The target is an acyl carrier protein from Streptomycetaceae.

Target sequence: MTDTDHEALIRLVCQVVRLMAPQQPRAVRPADRLVGDLGFHSLALVEMSFTLEGLFSLDEMAMEDARRIVRVQDIADLVREAIEEGAGQMPSDDDLSDLAERYGTVWEPVS

Starting binder sequence: MSEEDRRGLRRIDAGFYFFNVYVEEKLEEEGEISEEDLEEIIREYEELRRMARETLEEIARKQRQ

Co-folded model of the target and the binder:
Amino acid sequence: MTDTDHEALIRLVCQVVRLMAPQQPRAVRPADRLVGDLGFHSLALVEMSFTLEGLFSLDEMAMEDARRIVRVQDIADLVREAIEEGAGQMPSDDDLSDLAERYGTVWEPVS
Amino acid sequence: MSEEDRRGLRRIDAGFYFFNVYVEEKLEEEGEISEEDLEEIIREYEELRRMARETLEEIARKQRQ
């Protein structure tokens, strides 16, 4: 994965996490802590993990090999590694629109 | 074991994993835990227990059919 693709992935992950964050923050940054900064409870993290699995088509083995996930960057690292190993893929625009609709909004593409 | 049953068990496993993440973050953030923090942690655990029970009851119901 090129550096440009990596940066785009990080931005995508931040926007997806923003949709699911309980406090609906205006922005999510890679350094934000899921619990301490974004307010996720344990069951919200479970629901997000399964949503991400479906969104990025993650292999179950990739999810089991996850490092300790504390920050948004940790999610981005997990997804990047899965895609690089062929155990996941980028979502389509339709996938992202469907996700945004579930959270009552419209997906705004990131350039 | 069906794929649906296995997915339910994975959900329970993820629940315990993220409960530990939640508790560790609260401990690091606070330094000292208040009684209110303890009650919040217990409520999180009770929600996890409820989710696990519902999952296991669903599996048991399907086995009786």

Every structure and binding outcome here is a prediction, with no experimental measurement behind it.

Problem: In the binder, D13 has no steady target contact, while E44 packs on target H41 and hydrogen-bonds to S42, including its backbone. Would you expect D13E/E44Q to loosen the predicted hold?

Solution: No, it tightens in the model, and this variant becomes the current lead. E13 reaches target M63 and Q44 keeps the old contacts, though binder Y17 loses a hydrogen bond to the target's I69 backbone. Extra reach or the removal of a negative charge may help, but neither mutation is tested alone.

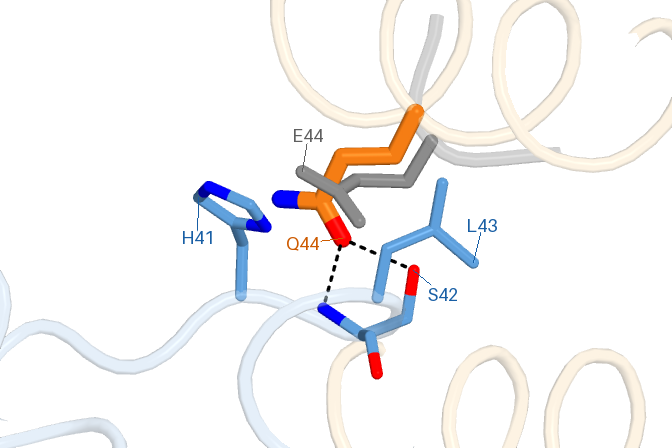
E44Q beside target H41, S42 and L43, with the old side chain gray, the new one orange and target residues blue. Dashes in these pictures mark polar contacts in a single prediction; the text goes by what most predictions agree on, which may be fewer bonds.

Problem: Binder F19 only grazes target S42. Is it true that F19L is predicted to bind more poorly than the current lead?

Solution: No, predicted binding is comparable, so F19 stays. L19 packs on S42 and binder L48 meets target L43, without evident benefit.

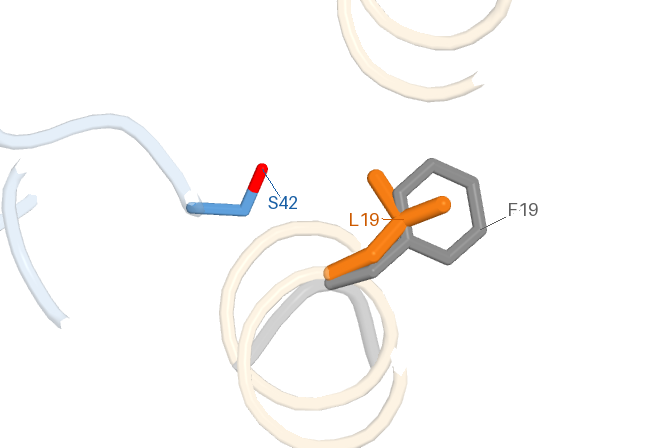
F19L beside target S42.

Problem: Binder F18 rests against target S42, L45, V46 and S49. Would F18Y make predicted binding worse or better?

Solution: Worse, and the mutation is dropped. Y18 touches the same residues, and binder Y17 gains a hydrogen bond to the target's A66 backbone. The likely cost is a hydroxyl held against a partly greasy surface without a hydrogen-bond partner.

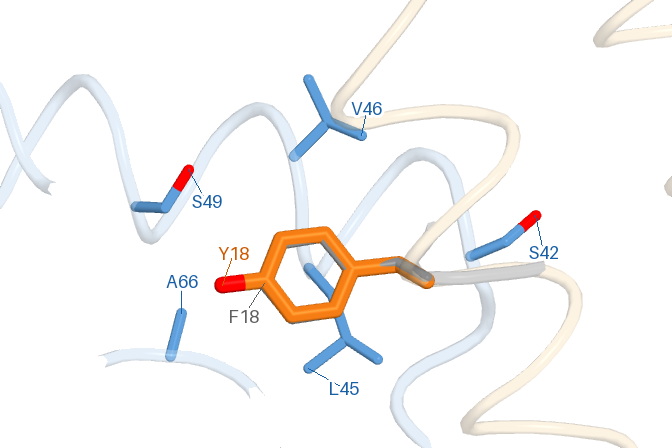
F18Y with target S42, L45, V46, S49 and A66.

Problem: E40, on the binder's second helix, brushes target H41. Would you expect E40A to weaken the modelled grip?

Solution: No, the modelled grip is about the same, as is the current lead. A40 makes no steady contact, suggesting that the glancing touch contributes little.

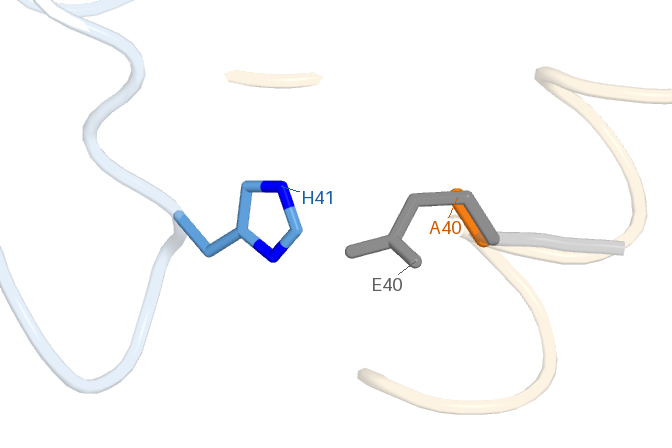
E40A near target H41.

Problem: Binder R10 packs on target F50 and E60 and forms salt bridges with E53 and E60. A colleague thinks R10L will bind more poorly in the model. Do you agree?

Solution: Your colleague's call holds: predicted binding is far weaker, so R10 stays. L10 packs on target E60 and E64 but cannot pair with their charges, probably a poor fit for this acidic patch. Elsewhere, binder A14 loses target V46, while Y17 regains its bond to the I69 backbone.

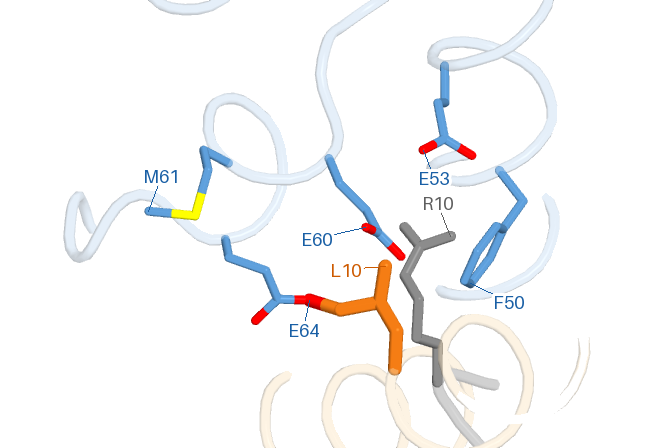
R10L among target F50, E53, E60, M61 and E64.

Problem: Would R10N, putting a polar amide where the binder's arginine meets target F50, E53 and E60, make predicted binding worse or better?

Solution: Much worse, and it is discarded. The short, neutral N10 scarcely reaches F50 and E60, so polarity alone seems insufficient. A new salt bridge from binder E28 to target R68 does not compensate.

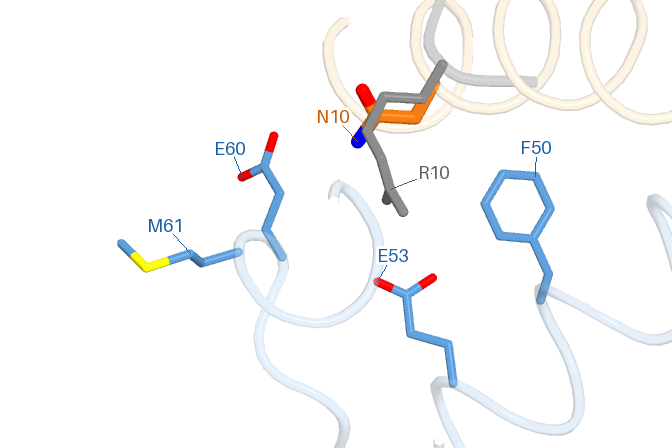
R10N among target F50, E53, E60 and M61.

Problem: Binder E29 lightly touches target G36. Should E29Q loosen the predicted hold?

Solution: No, the computed hold is essentially unchanged, and E29 stays. Q29 just skims target R33 and G36, so the charge at this edge appears unimportant.

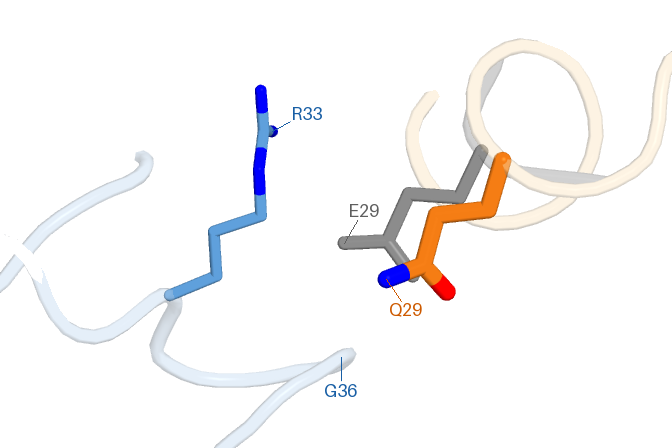
E29Q near target R33 and G36.

Problem: R43, on the binder's second helix, has no steady target contact. Is R43K predicted to bind more poorly than the current lead?

Solution: No, the two are comparable in the model, and R43 is kept. K43 preserves the charge and also stays clear of the target. A salt bridge appears between binder E28 and target R68, to no apparent advantage.

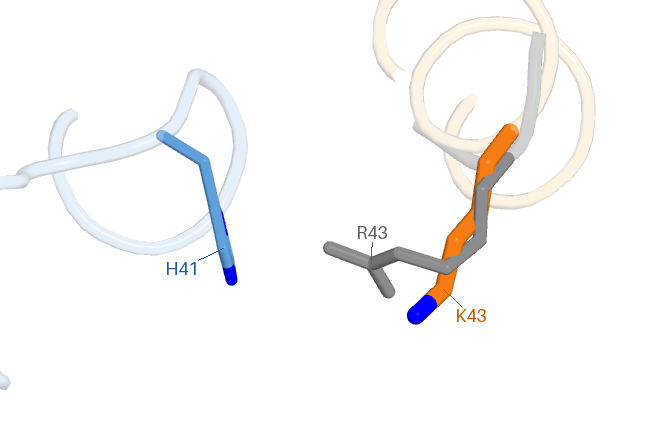
R43K near target H41.

Problem: R10T puts a small, branched side chain where the binder's arginine touches target F50, E53 and E60. Is predicted binding worse or better?

Solution: Far worse, so the arginine remains. T10 packs on F50 but forms no salt bridges. Leucine, asparagine and threonine all lack arginine's reach and positive charge, which plausibly explains their shared result.

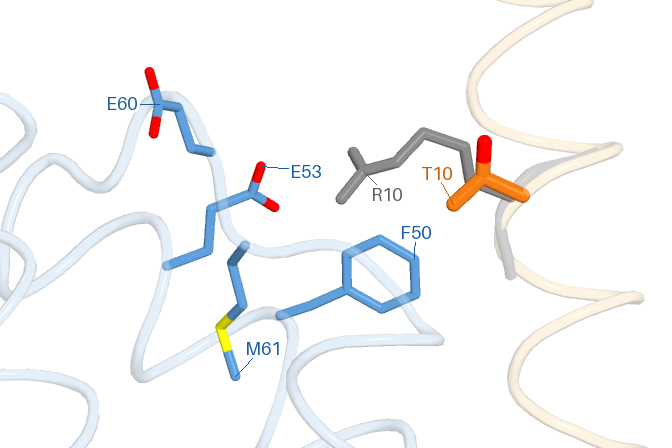
R10T with target F50, E53, E60 and M61.

Problem: Binder E29 makes only a faint contact with target G36. Would you expect E29M to loosen the modelled hold?

Solution: No, it is about level in the model, and the mutation is not kept. M29 packs on target R33 and G36, but added contact at this rim seems to be worth little.

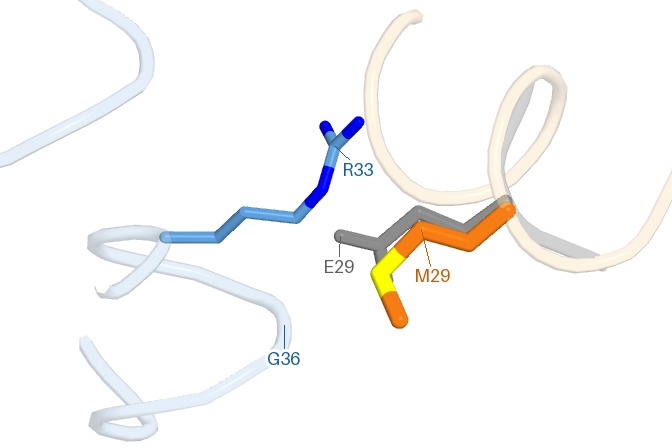
E29M beside target R33 and G36.

Problem: Binder V23 has no lasting contact with the target. Is a colleague right to expect weaker predicted binding from V23I?

Solution: No, computed binding is similar, and V23 stays. I23 does not engage the target either, so its extra carbon presumably adds nothing to the interface.

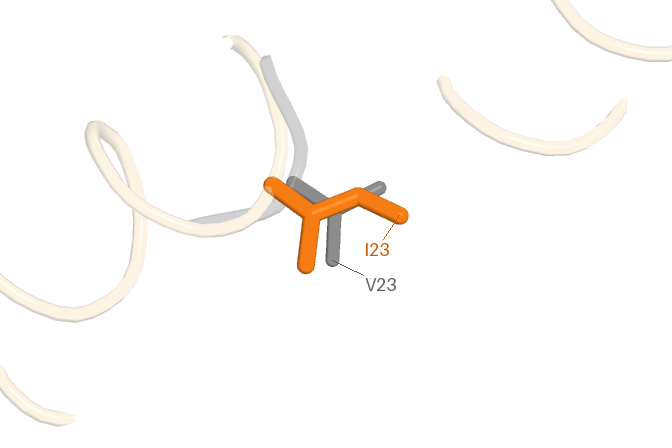
V23I, with no target residue close enough to draw.

Problem: Binder V21 also lacks a steady target contact. Would V21F make predicted binding worse or better?

Solution: Better, and this variant becomes the current lead. F21 packs on target V35, L45, I69 and V70. The large ring probably covers a hydrophobic patch that valine is too short to reach.

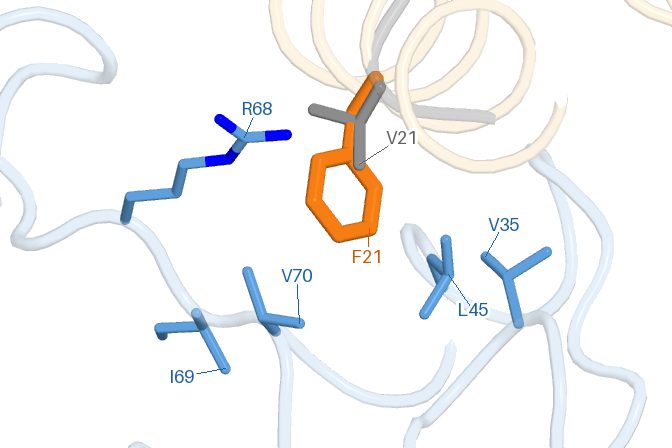
V21F with target V35, L45, R68, I69 and V70.

Problem: Binder A14 packs on target V46. Would you expect A14L to loosen the predicted hold?

Solution: No, the model has it tightening, and A14L joins the current lead. L14 packs on target F50 and M63, likely filling nonpolar space that alanine leaves open. Other contacts shift too: binder R10 gains a hydrogen bond to the target's M61 backbone, while binder F18 and F21 lose target S49 and I69, respectively.

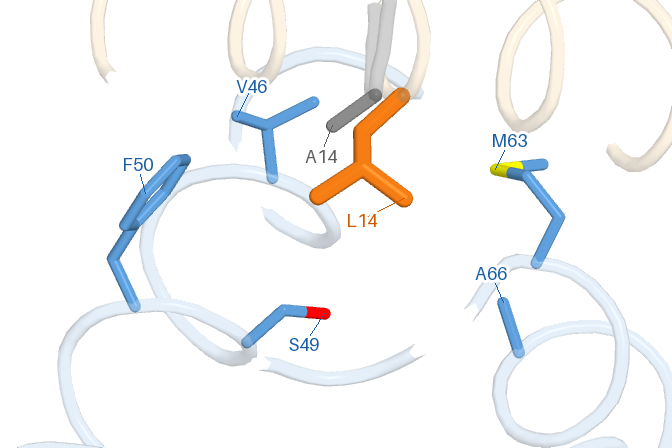
A14L among target V46, S49, F50, M63 and A66.

Problem: Binder R10 now forms a salt bridge with target E53, packs on E60 and hydrogen-bonds to the M61 backbone, while binder E29 grazes target G36. Is R10K/E29G predicted to bind more poorly?

Solution: No, predicted binding is comparable, and neither mutation is carried forward. K10 keeps the E60 and M61 contacts but loses the E53 bridge, and G29 has no steady contact. Although lysine is not tested alone, this suggests that a long, positive side chain matters more than that particular bridge.

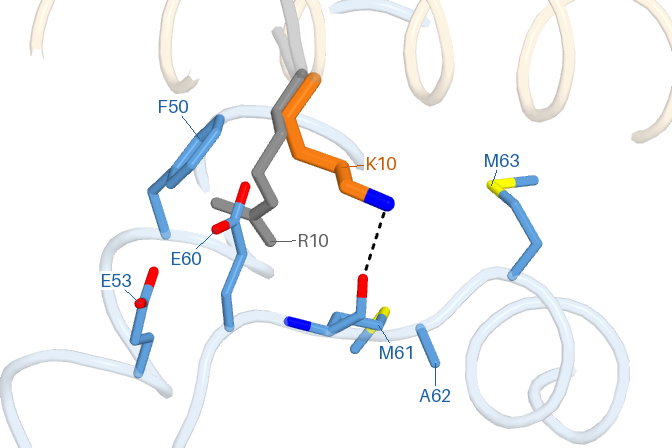
R10K with target F50, E53, E60, M61, A62 and M63.

Problem: Binder Y17 lies against target M63, A66 and R67. Would Y17E make modelled binding worse or better?

Solution: Worse, so Y17 stays. E17 still touches M63 and R67 and adds a salt bridge with R67, but loses A66. Binder F18 picks up target A66, and L48 meets target L43. The ring's broad packing is apparently worth more than these gains.

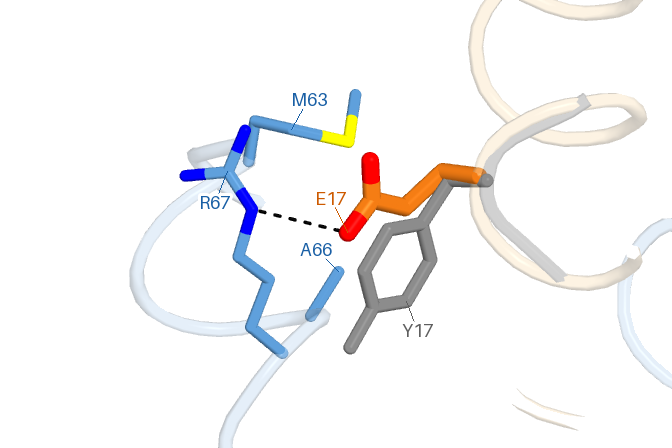
Y17E beside target M63, A66 and R67.

Problem: In the current lead, which now carries L14 and F21, binder F18 packs on target S42, L45 and V46. Would you expect F18Y to loosen the predicted hold here?

Solution: No, this time the computed hold is about unchanged, and F18 is retained. Y18 keeps those contacts and hydrogen-bonds to target S49, while binder L48 meets target L43. Finding a partner for the hydroxyl may remove the earlier penalty.

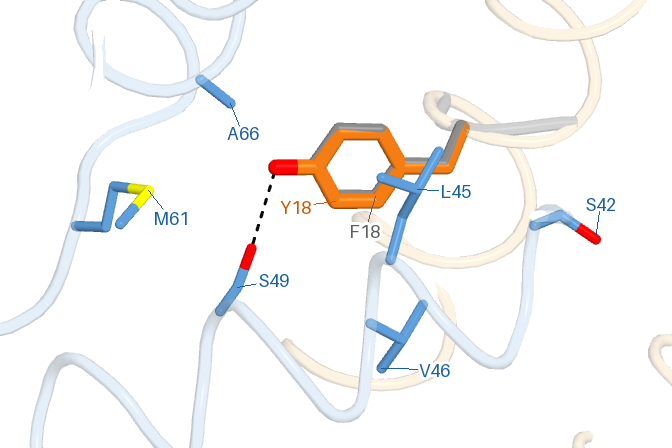
F18Y with target S42, L45, V46, S49, M61 and A66.

Problem: Q63, near the binder's C-terminus, has no steady target contact. Is it true that Q63E weakens predicted binding?

Solution: No, it is comparable in the model, and Q63 stays. E63 makes no contact either, so its charge is probably too remote to matter.

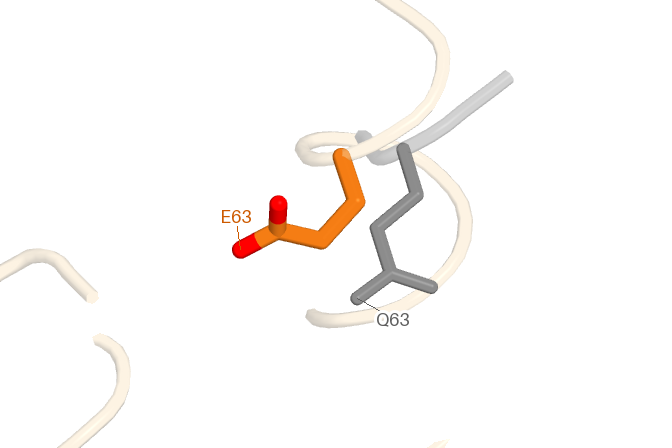
Q63E, with no target residue within drawing range.

Problem: D5, near the binder's N-terminus, makes no steady contact with the target. Would D5S make predicted binding worse or better?

Solution: Neither, so the current lead stands. S5 also sits outside the interface, which likely explains the indifference.

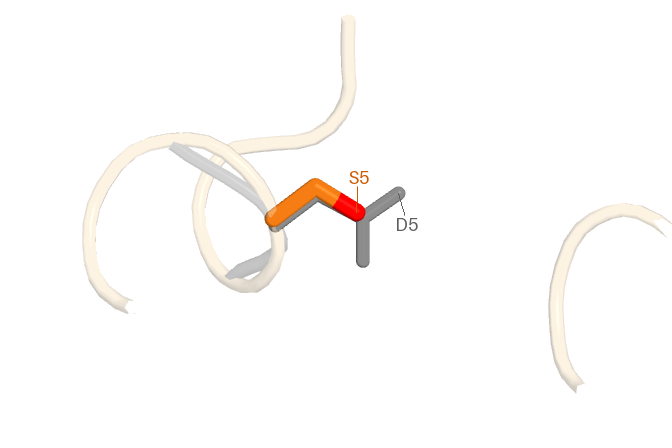
D5S, with no target residue near enough to show.

Problem: Binder E25 forms a salt bridge with target R33 and packs on V35. Would you expect E25A to loosen the modelled hold?

Solution: Yes, it loosens in the model, and E25 is kept. A25 still touches V35, so the lost salt bridge is the likely cause. New contacts from binder L14, Y17 and F21 to target V46, R67 and I69, respectively, do not make up for it.

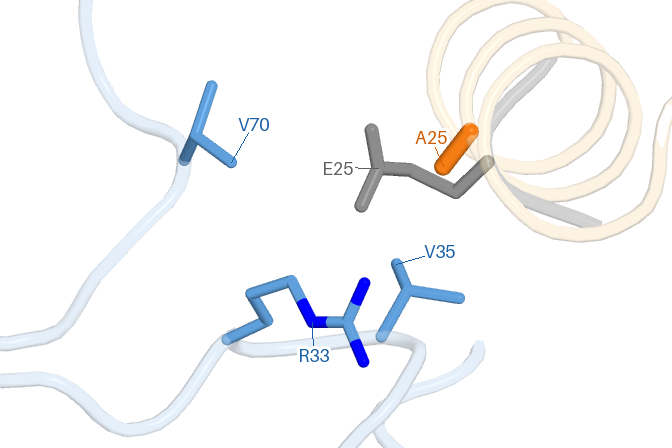
E25A beside target R33, V35 and V70.

The best design overall carries D13E/A14L/V21F/E44Q. It is predicted to bind far better than the start, with a confidently modelled interface.

Final binder sequence: MSEEDRRGLRRIELGFYFFNFYVEEKLEEEGEISEEDLEEIIRQYEELRRMARETLEEIARKQRQ

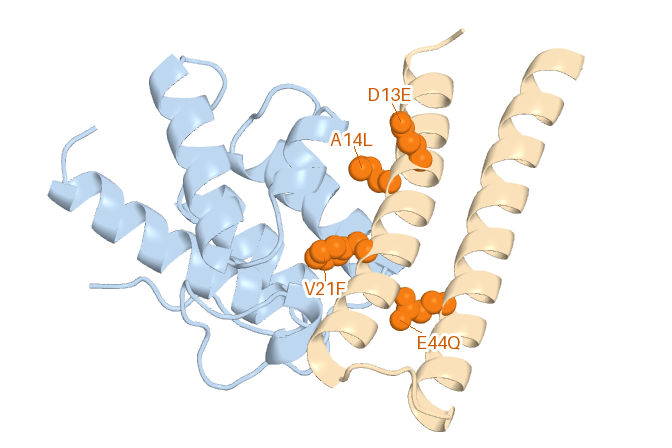
The final complex, with the target pale blue, the binder pale orange and side chains that differ from the start as orange spheres.

For this target, the predictions favor a binder helix with large hydrophobic side chains along its contact face: L14 against target F50 and M63, Y17 against M63, A66 and R67, F18 against S42, L45 and V46, and F21 against V35, L45 and V70. Complementary charges flank that strip, with a long, positive residue at binder position 10 facing target E53 and E60, and glutamate at 25 pairing with target R33. Binder E13, on target M63, and Q44, on target H41 and S42, are favored as a pair.

The predictions argue against neutral or short side chains at binder position 10, trading the ring at 17 for an acid, removing the acid at 25, or leaving a hydroxyl unpaired at 18. The mutations tried at peripheral or noncontacting binder positions 5, 19, 23, 29, 40, 43 and 63 make little computed difference.